The starting design was a 69-residue helical minibinder, modelled with its first and third helices lying against a bacterial HTH hxlR-type domain-containing protein.

Target sequence: MRRYANSTSFKRSNCAVACTLDLIGDKWTLLIIRDMFFGKTRYKEFQDSEEGIPTNILTNRLRKLESAGLVAKSPYQKNPVRYEYRLTEAGRSLGPILKSIINWAGEYIPGVRRPKASQTRTTG

Starting binder: NSKKLSLKELRKEVKKAFRKARRAYKMNGFSKKQMKKLDKAIEKAKEEITEDMTVLDPLEKMLVYAFSQ

The predicted pose of the binder on its target:
């Protein structure tokens, strides 16, 4: 007999935007997802991102993404055991959302589409 | 934040990044149709590499082009 599998547990409301923010709306989670779309699969690769995600946050967010069904992990070596992380079908469906974020930011936030080495800015 | 690469170094790093992304897309189970879109996106992004970019710029272009249309 099956009754519930977390379908009624809303943090604030059942609004789609609110639910999305509760899941991926912090400053780190979409960067991890972005990096998976860029081909990163391993913990150290996410840890080494330019934005410098703190280790405790990275660990927590990967766990949350797995629990939400957006990411799956599997071992790729045994001594010691190490995991790789992959997008699930649901996780892959976030691609168009990332595209929209990139396009919107490129249009409305100056300098976003061309990450800078900041050479011209260091002299100003 | 990241150090500036020469154009030669940038092209080399970007090629490596695209191979890695393509490999990951296959492993993640993207369809043949999506893989075709990715391949076209990679070729388009390669044509747009300029000296003031970092590796992230072509990767972002790749993602945008791959999920357009």

On binder helix 1, A21 and Y25 rested against target F38 and F37, while K20 formed a salt bridge with target E45. Further along, binder M27, N28 and F30 met a pair of target arginines, R86 and R92. From helix 3, L59, L63, V64 and F67 covered the same two phenylalanines and the target helix running through G95 to I102.

Each candidate added mutations to the best binder so far, the incumbent. Nothing was measured in a lab: the structures were predicted, and each effect was judged from the computed interface.

The first candidate, N28→S/K61→M, was predicted to strengthen binding. Serine gave up the asparagine's packing against target R86 but kept the backbone hydrogen bond to target R92. On helix 3, methionine reached target P115, where lysine had made no lasting contact. A nonpolar chain against a proline ring is a plausible source of the gain, though neither mutation was tested alone. This became the incumbent.

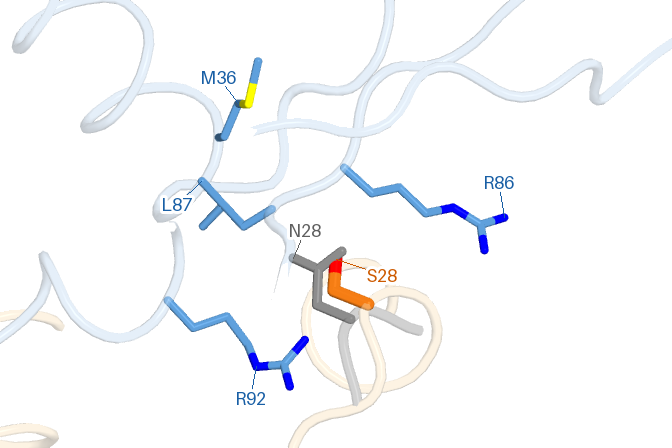
N28→S near target R86 and R92, with the old side chain in gray, the new one in orange and target residues in blue. Here and below, any dashes link polar atoms that lie close in one sampled model; a bond that most other predictions lack is treated as absent in the text.

With D57→Q/V64→Q, the modelled interaction got weaker. Binder D57 had formed a salt bridge with target R113, and the neutral glutamine let go of it. At position 64, glutamine gained a hydrogen bond to target N103 but lost valine's packing against target K99 and P115. The new bond apparently did not repay those losses.

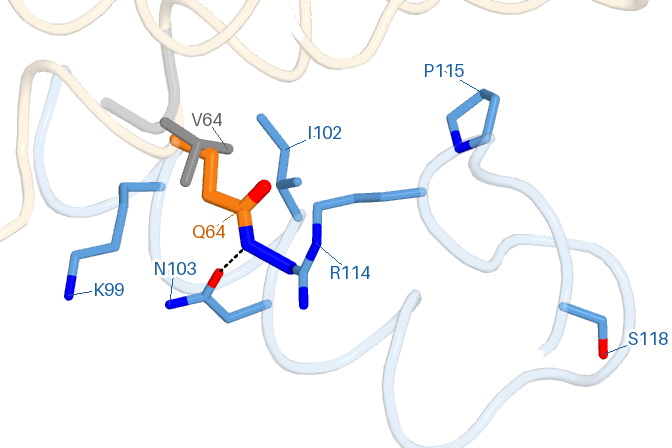
V64→Q beside target K99, I102, N103 and P115.

Predicted affinity was lower for A24→L/M27→Q/F30→Q. Leucine extended to target T41 and Q27 hydrogen-bonded to target R86, while binder M53 and Y65 picked up target R113 and P115. However, Q30 only grazed target R92, and binder S28 lost its backbone bond to that arginine. Loosening this edge of the interface may have outweighed the additions.

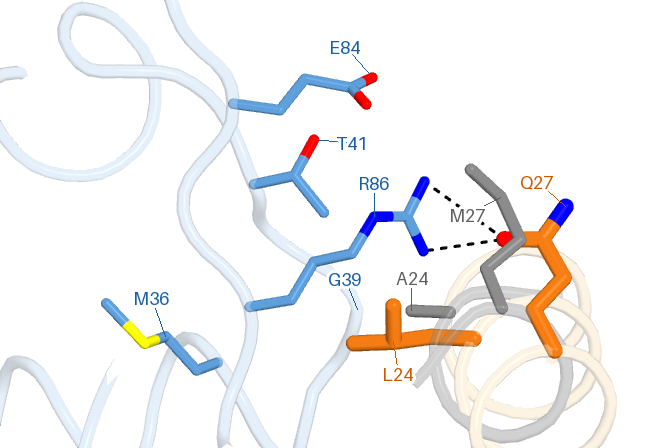
A24→L and M27→Q near target G39, T41 and R86.

S2→Q/A24→N/Y25→W made the modelled interaction much stronger. Tryptophan still lay against target F37 and also hydrogen-bonded to its backbone, as an indole NH can. Asparagine kept alanine's contact with target G39 and added hydrogen bonds to target R86 and the backbone of target M36. Binder residue 2 stayed off the interface, and L63 slipped away from target L98. Bonds to the target backbone probably helped fix helix 1 in place. All three mutations were carried forward.

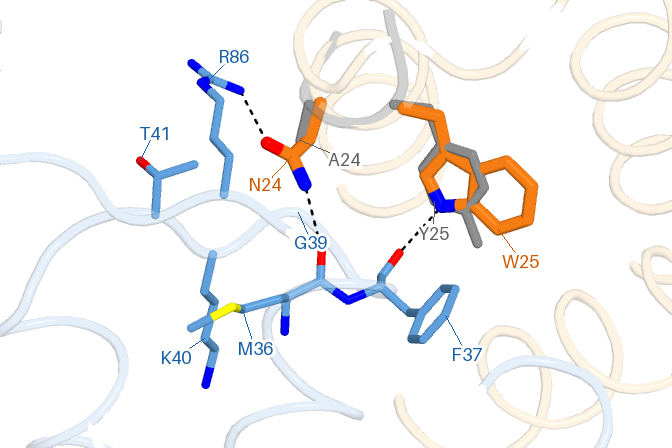
A24→N and Y25→W with target M36, F37, G39 and R86.

Next came K4→W/A17→F/M27→Q, which was predicted to be deleterious. Neither new aromatic found a real partner: W4 had no stable target contact, and F17, like the alanine before it, only brushed target F38. Binder Q27 kept its packing against target R86 and added a hydrogen bond, so the contacts do not explain the decline.

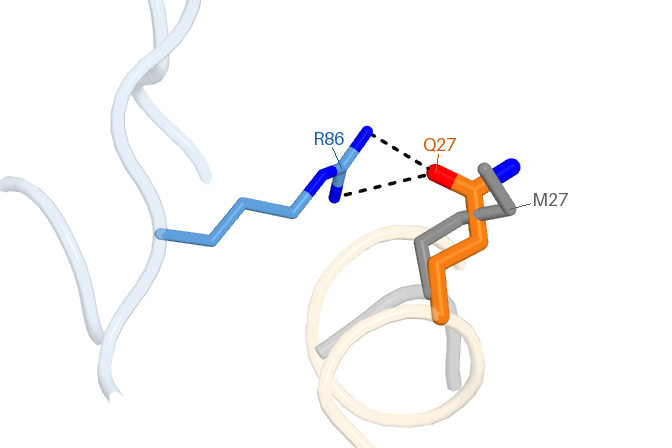
M27→Q next to target R86.

For M27→I/M53→L/M61→I, predicted affinity was much lower. Isoleucine at 27 still met target R86, but position 53 lost its faint touch on target R113 and position 61 lost target P115. The shorter, branched replacements may have lacked methionine's reach toward this target loop.

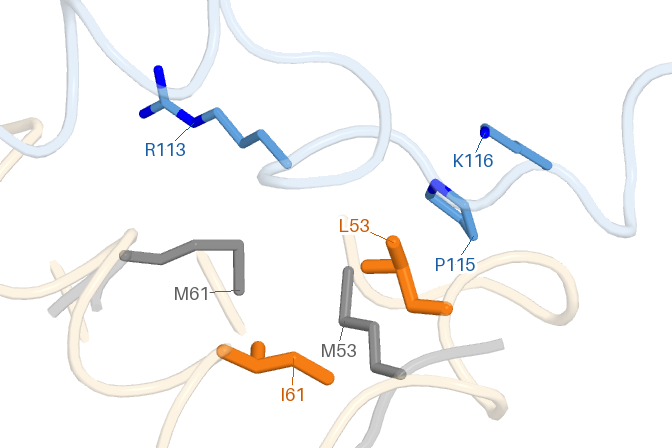
M53→L and M61→I by target R113, P115 and K116.

Q2→E/N24→A/L56→M was predicted to be neutral, and the incumbent stayed. Alanine removed the hydrogen bonds to target M36 and R86, methionine added target R34 to an existing contact with target F38, and E2 sat near the like charge of target E50. Binder L63 traded target I102 for L98. Gains and losses could have cancelled, but the result suggests that W25 mattered more than N24 in the earlier jump.

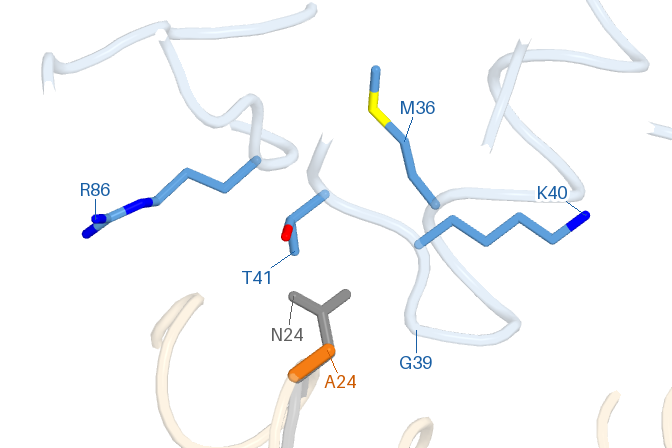
N24→A near target M36, G39 and R86.

The modelled interaction became much weaker with Q2→H/K20→A/T50→P. Binder K20 had lain across target G39 and paired with target E45. Alanine lost the salt bridge and most of the packing, although binder L63 regained target L98. The other two positions were off the interface, making the missing lysine the likeliest cause, though proline could also have altered the binder's loop.

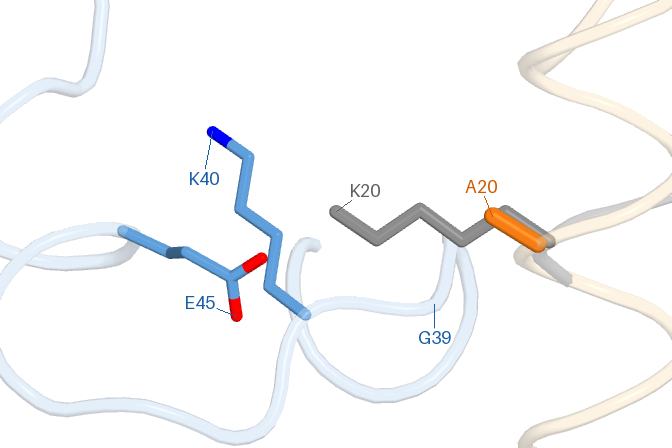
K20→A facing target G39, K40 and E45.

K20→H/F67→I was predicted to weaken binding sharply. Histidine, shorter than lysine and usually uncharged, offered target E45 a hydrogen bond in place of a salt bridge. Isoleucine kept the phenylalanine's target neighbours, F37, G95, P96 and K99, and binder residues 64 and 67 gained backbone hydrogen bonds to target K99. The lost charge, a poorer fit without the flat ring, or both could account for the drop.

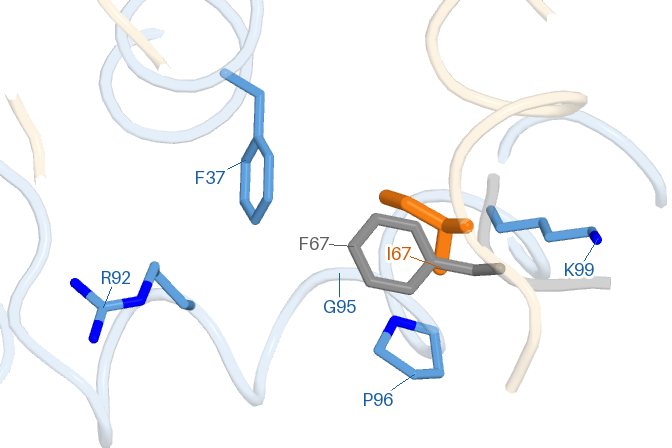
F67→I among target F37, G95, P96 and K99.

The candidate N24→A/M61→L/V64→I had lower predicted affinity. Leucine still touched target P115, and isoleucine still touched target K99 and I102. The visible loss was the hydrogen bonding of binder N24, but the same reversion had appeared in a neutral candidate, so subtler changes of shape on helix 3 may have contributed.

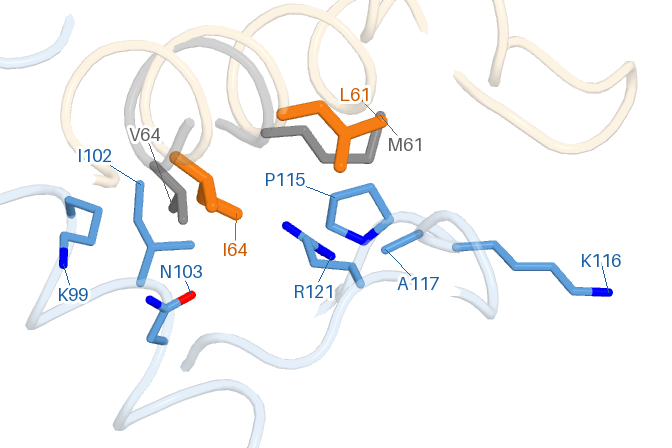
V64→I and M61→L with target K99, I102 and P115.

N24→T/M27→Y/L63→E was predicted to be strongly deleterious. The binder could no longer be placed reliably, leaving only the old contacts to reason from. Binder L63 had sat among target F37, F38 and I102, and burying a carboxylate in such an oily patch should be costly. The two helix 1 mutations, both near target R86, may have added to the damage.

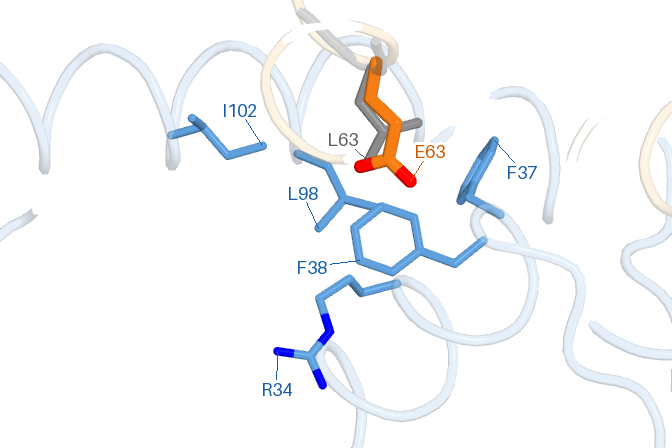
L63→E laid onto the incumbent's pose, near target F37, F38, L98 and I102.

With A21→M/F30→Y, predicted affinity fell a long way. Methionine still contacted target F38, but neighbouring binder K20 came off target G39, as though the extra bulk had nudged the helix outward. Tyrosine kept target R92 and lost target F37. This pair alone could not show which mutation was responsible.

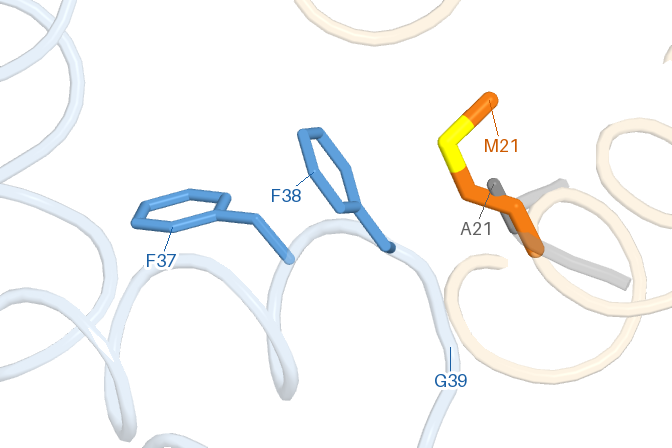
A21→M against target F37, F38 and G39.

F30→M/M61→V/F67→I left the modelled interaction far weaker. Binder positions 30 and 67 both lost target F37, while valine retained target P115. Packing also disappeared between binder L63 and target I102, and between binder V64 and target K99. New hydrogen bonds involving target K99 and K116, and a contact with target R34, apparently could not make up for the thinner hydrophobic centre.

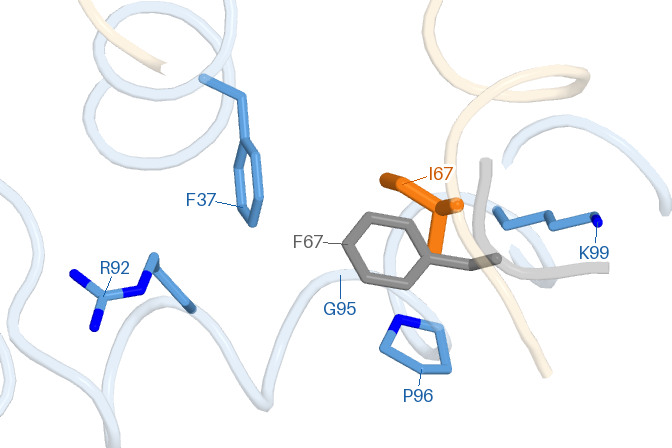
F67→I beside target F37, R92, G95, P96 and K99.

Q2→M/F67→L was predicted to weaken binding greatly. Residue 2 made no stable target contact in either form, so this came close to testing position 67 alone. Leucine held on to target G95 and K99 but lost target F37 and P96, and binder L63 lost target I102. Being hydrophobic seemed insufficient here, with the broad phenyl ring better able to span the site.

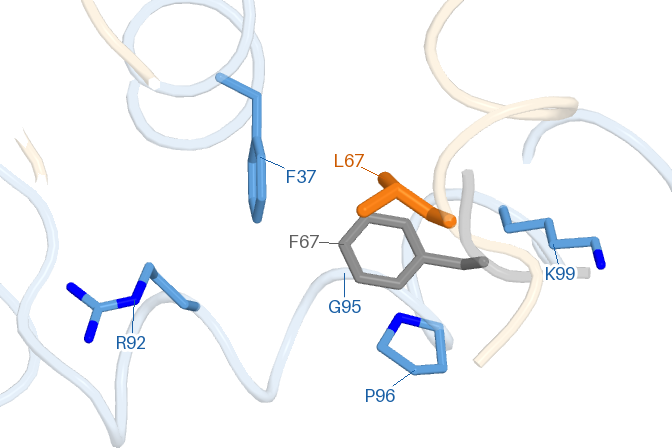
F67→L with target F37, G95, P96 and K99.

Predicted affinity dropped with S28→M/V64→R/S68→L. Methionine added packing against target R86 and L87, binder L63 regained target L98, and L68 stayed at the margin. Arginine hydrogen-bonded to target N103, but it left target K99 and brought a positive charge close to target R114. As with glutamine earlier, a long polar side chain looked like a poor exchange for valine.

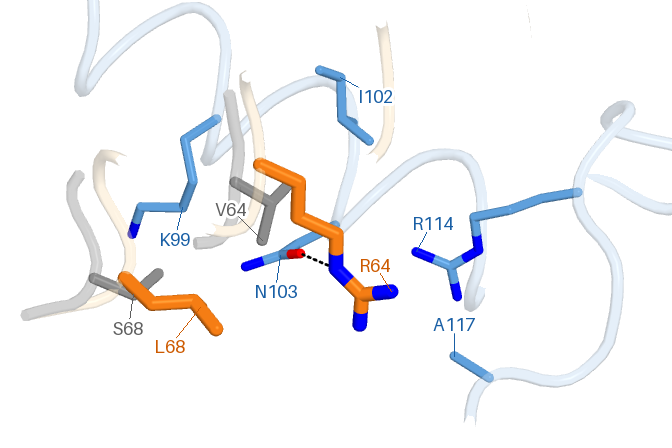
V64→R and S68→L near target K99, I102, N103 and R114.

The combination K20→E/N24→D/D52→A was predicted to be highly deleterious, and no dependable binding arrangement emerged. In the incumbent's pose, E20 would face target E45, turning attraction into repulsion. Aspartate at 24 could not donate a side-chain hydrogen bond to the backbone of target M36. Binder D52 had made a backbone hydrogen bond to target R113, so all three mutations touched working positions.

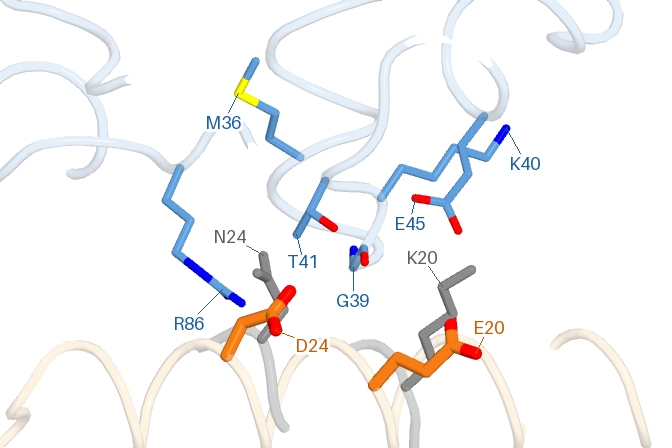
N24→D and K20→E laid onto the incumbent's pose, with target M36, G39, E45 and R86.

K20→E/A21→E/S68→D gave a much weaker modelled interaction, again with the binder's position uncertain. Besides reversing the charge opposite target E45, it put a larger, charged residue where alanine had nestled against target F38. Binder S68 had only skimmed target K99, making that mutation a less likely culprit.

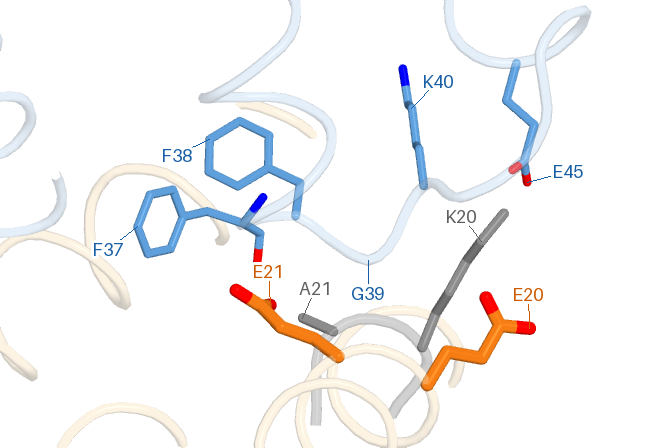
A21→E and K20→E near target F38, G39 and E45.

For A21→F/M53→Y, predicted affinity was far lower, and the complex was too uncertain to read new contacts. Binder M53 had hardly reached target R113, whereas A21 sat directly against target F38. Methionine, glutamate and phenylalanine at 21 had each now accompanied a large loss, suggesting little spare room, although none was tried alone.

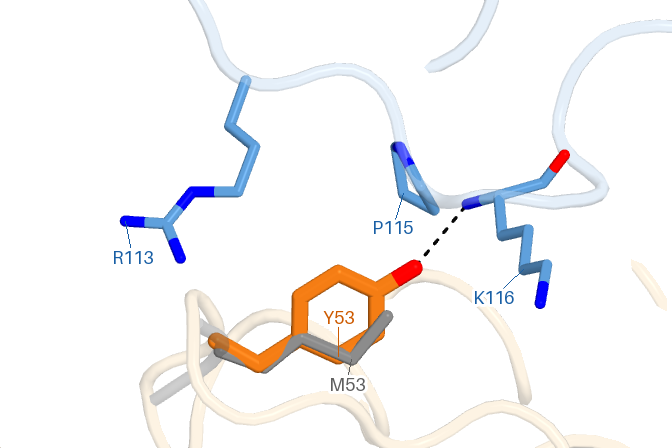
M53→Y by target R113, P115 and K116.

M27→E/F30→Y/S68→E was predicted to be beneficial and became the incumbent. Glutamate at 27 turned simple packing against target R86 into a salt bridge, supplying a charge that glutamine had lacked and offering the most plausible explanation. Binder Y30 kept target R92 but not F37, E68 scarcely met target K99, and L63 lost target I102. Tyrosine being tolerated here also points to A21→M as the problem in their earlier pairing.

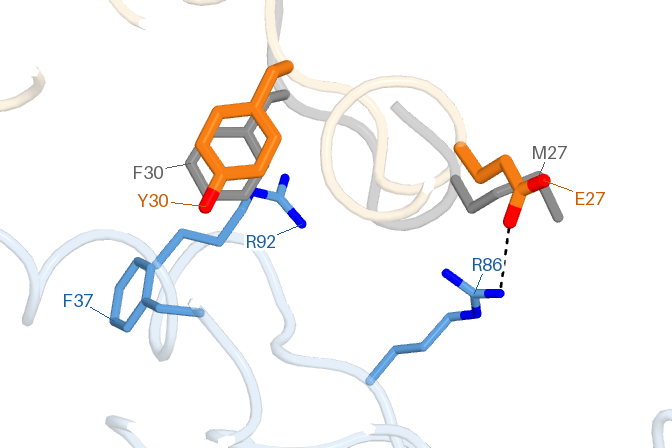
F30→Y and M27→E with target F37, R86 and R92.

That candidate was the best overall, with much higher predicted affinity than the start and a confidently modelled interface. It carried S2→Q/A24→N/Y25→W/M27→E/N28→S/F30→Y/K61→M/S68→E.

Final binder: NQKKLSLKELRKEVKKAFRKARRNWKESGYSKKQMKKLDKAIEKAKEEITEDMTVLDPLEMMLVYAFEQ

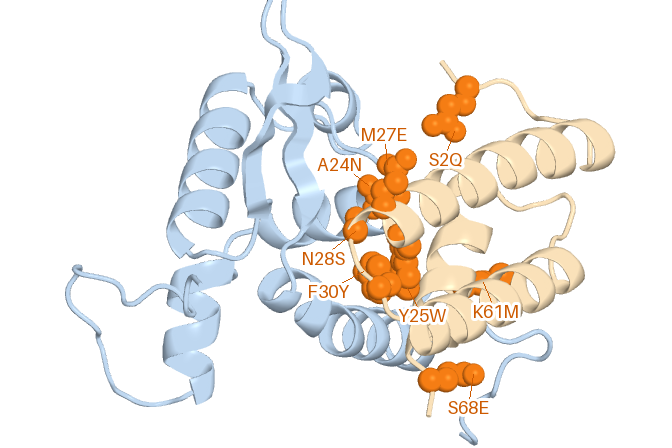
The final complex, with the target in pale blue, the binder in pale orange and side chains that differ from the start as orange spheres.

Against this target, the predictions favor a close-fitting hydrophobic centre over target F37, F38 and the G95 to I102 stretch. On the binder, that means a small alanine at 21, a tryptophan at 25 that both packs and bonds to the target backbone, leucine at 63, valine at 64 and phenylalanine at 67, with methionine at 61 reaching target P115. Around that centre they favor complementary charges: binder K20 for target E45, binder E27 for target R86 and binder D57 for target R113. Binder position 24 appears to accept asparagine or alanine, and position 30 phenylalanine or tyrosine.

Since the mutations came in groups, these preferences remain inferences. The predictions argue most consistently against bulk at binder position 21, removing or reversing the positive charge at 20 and replacing the ring at 67 with an aliphatic chain. They also disfavor a charge at 63 and long polar side chains at 64, even when the latter add a hydrogen bond.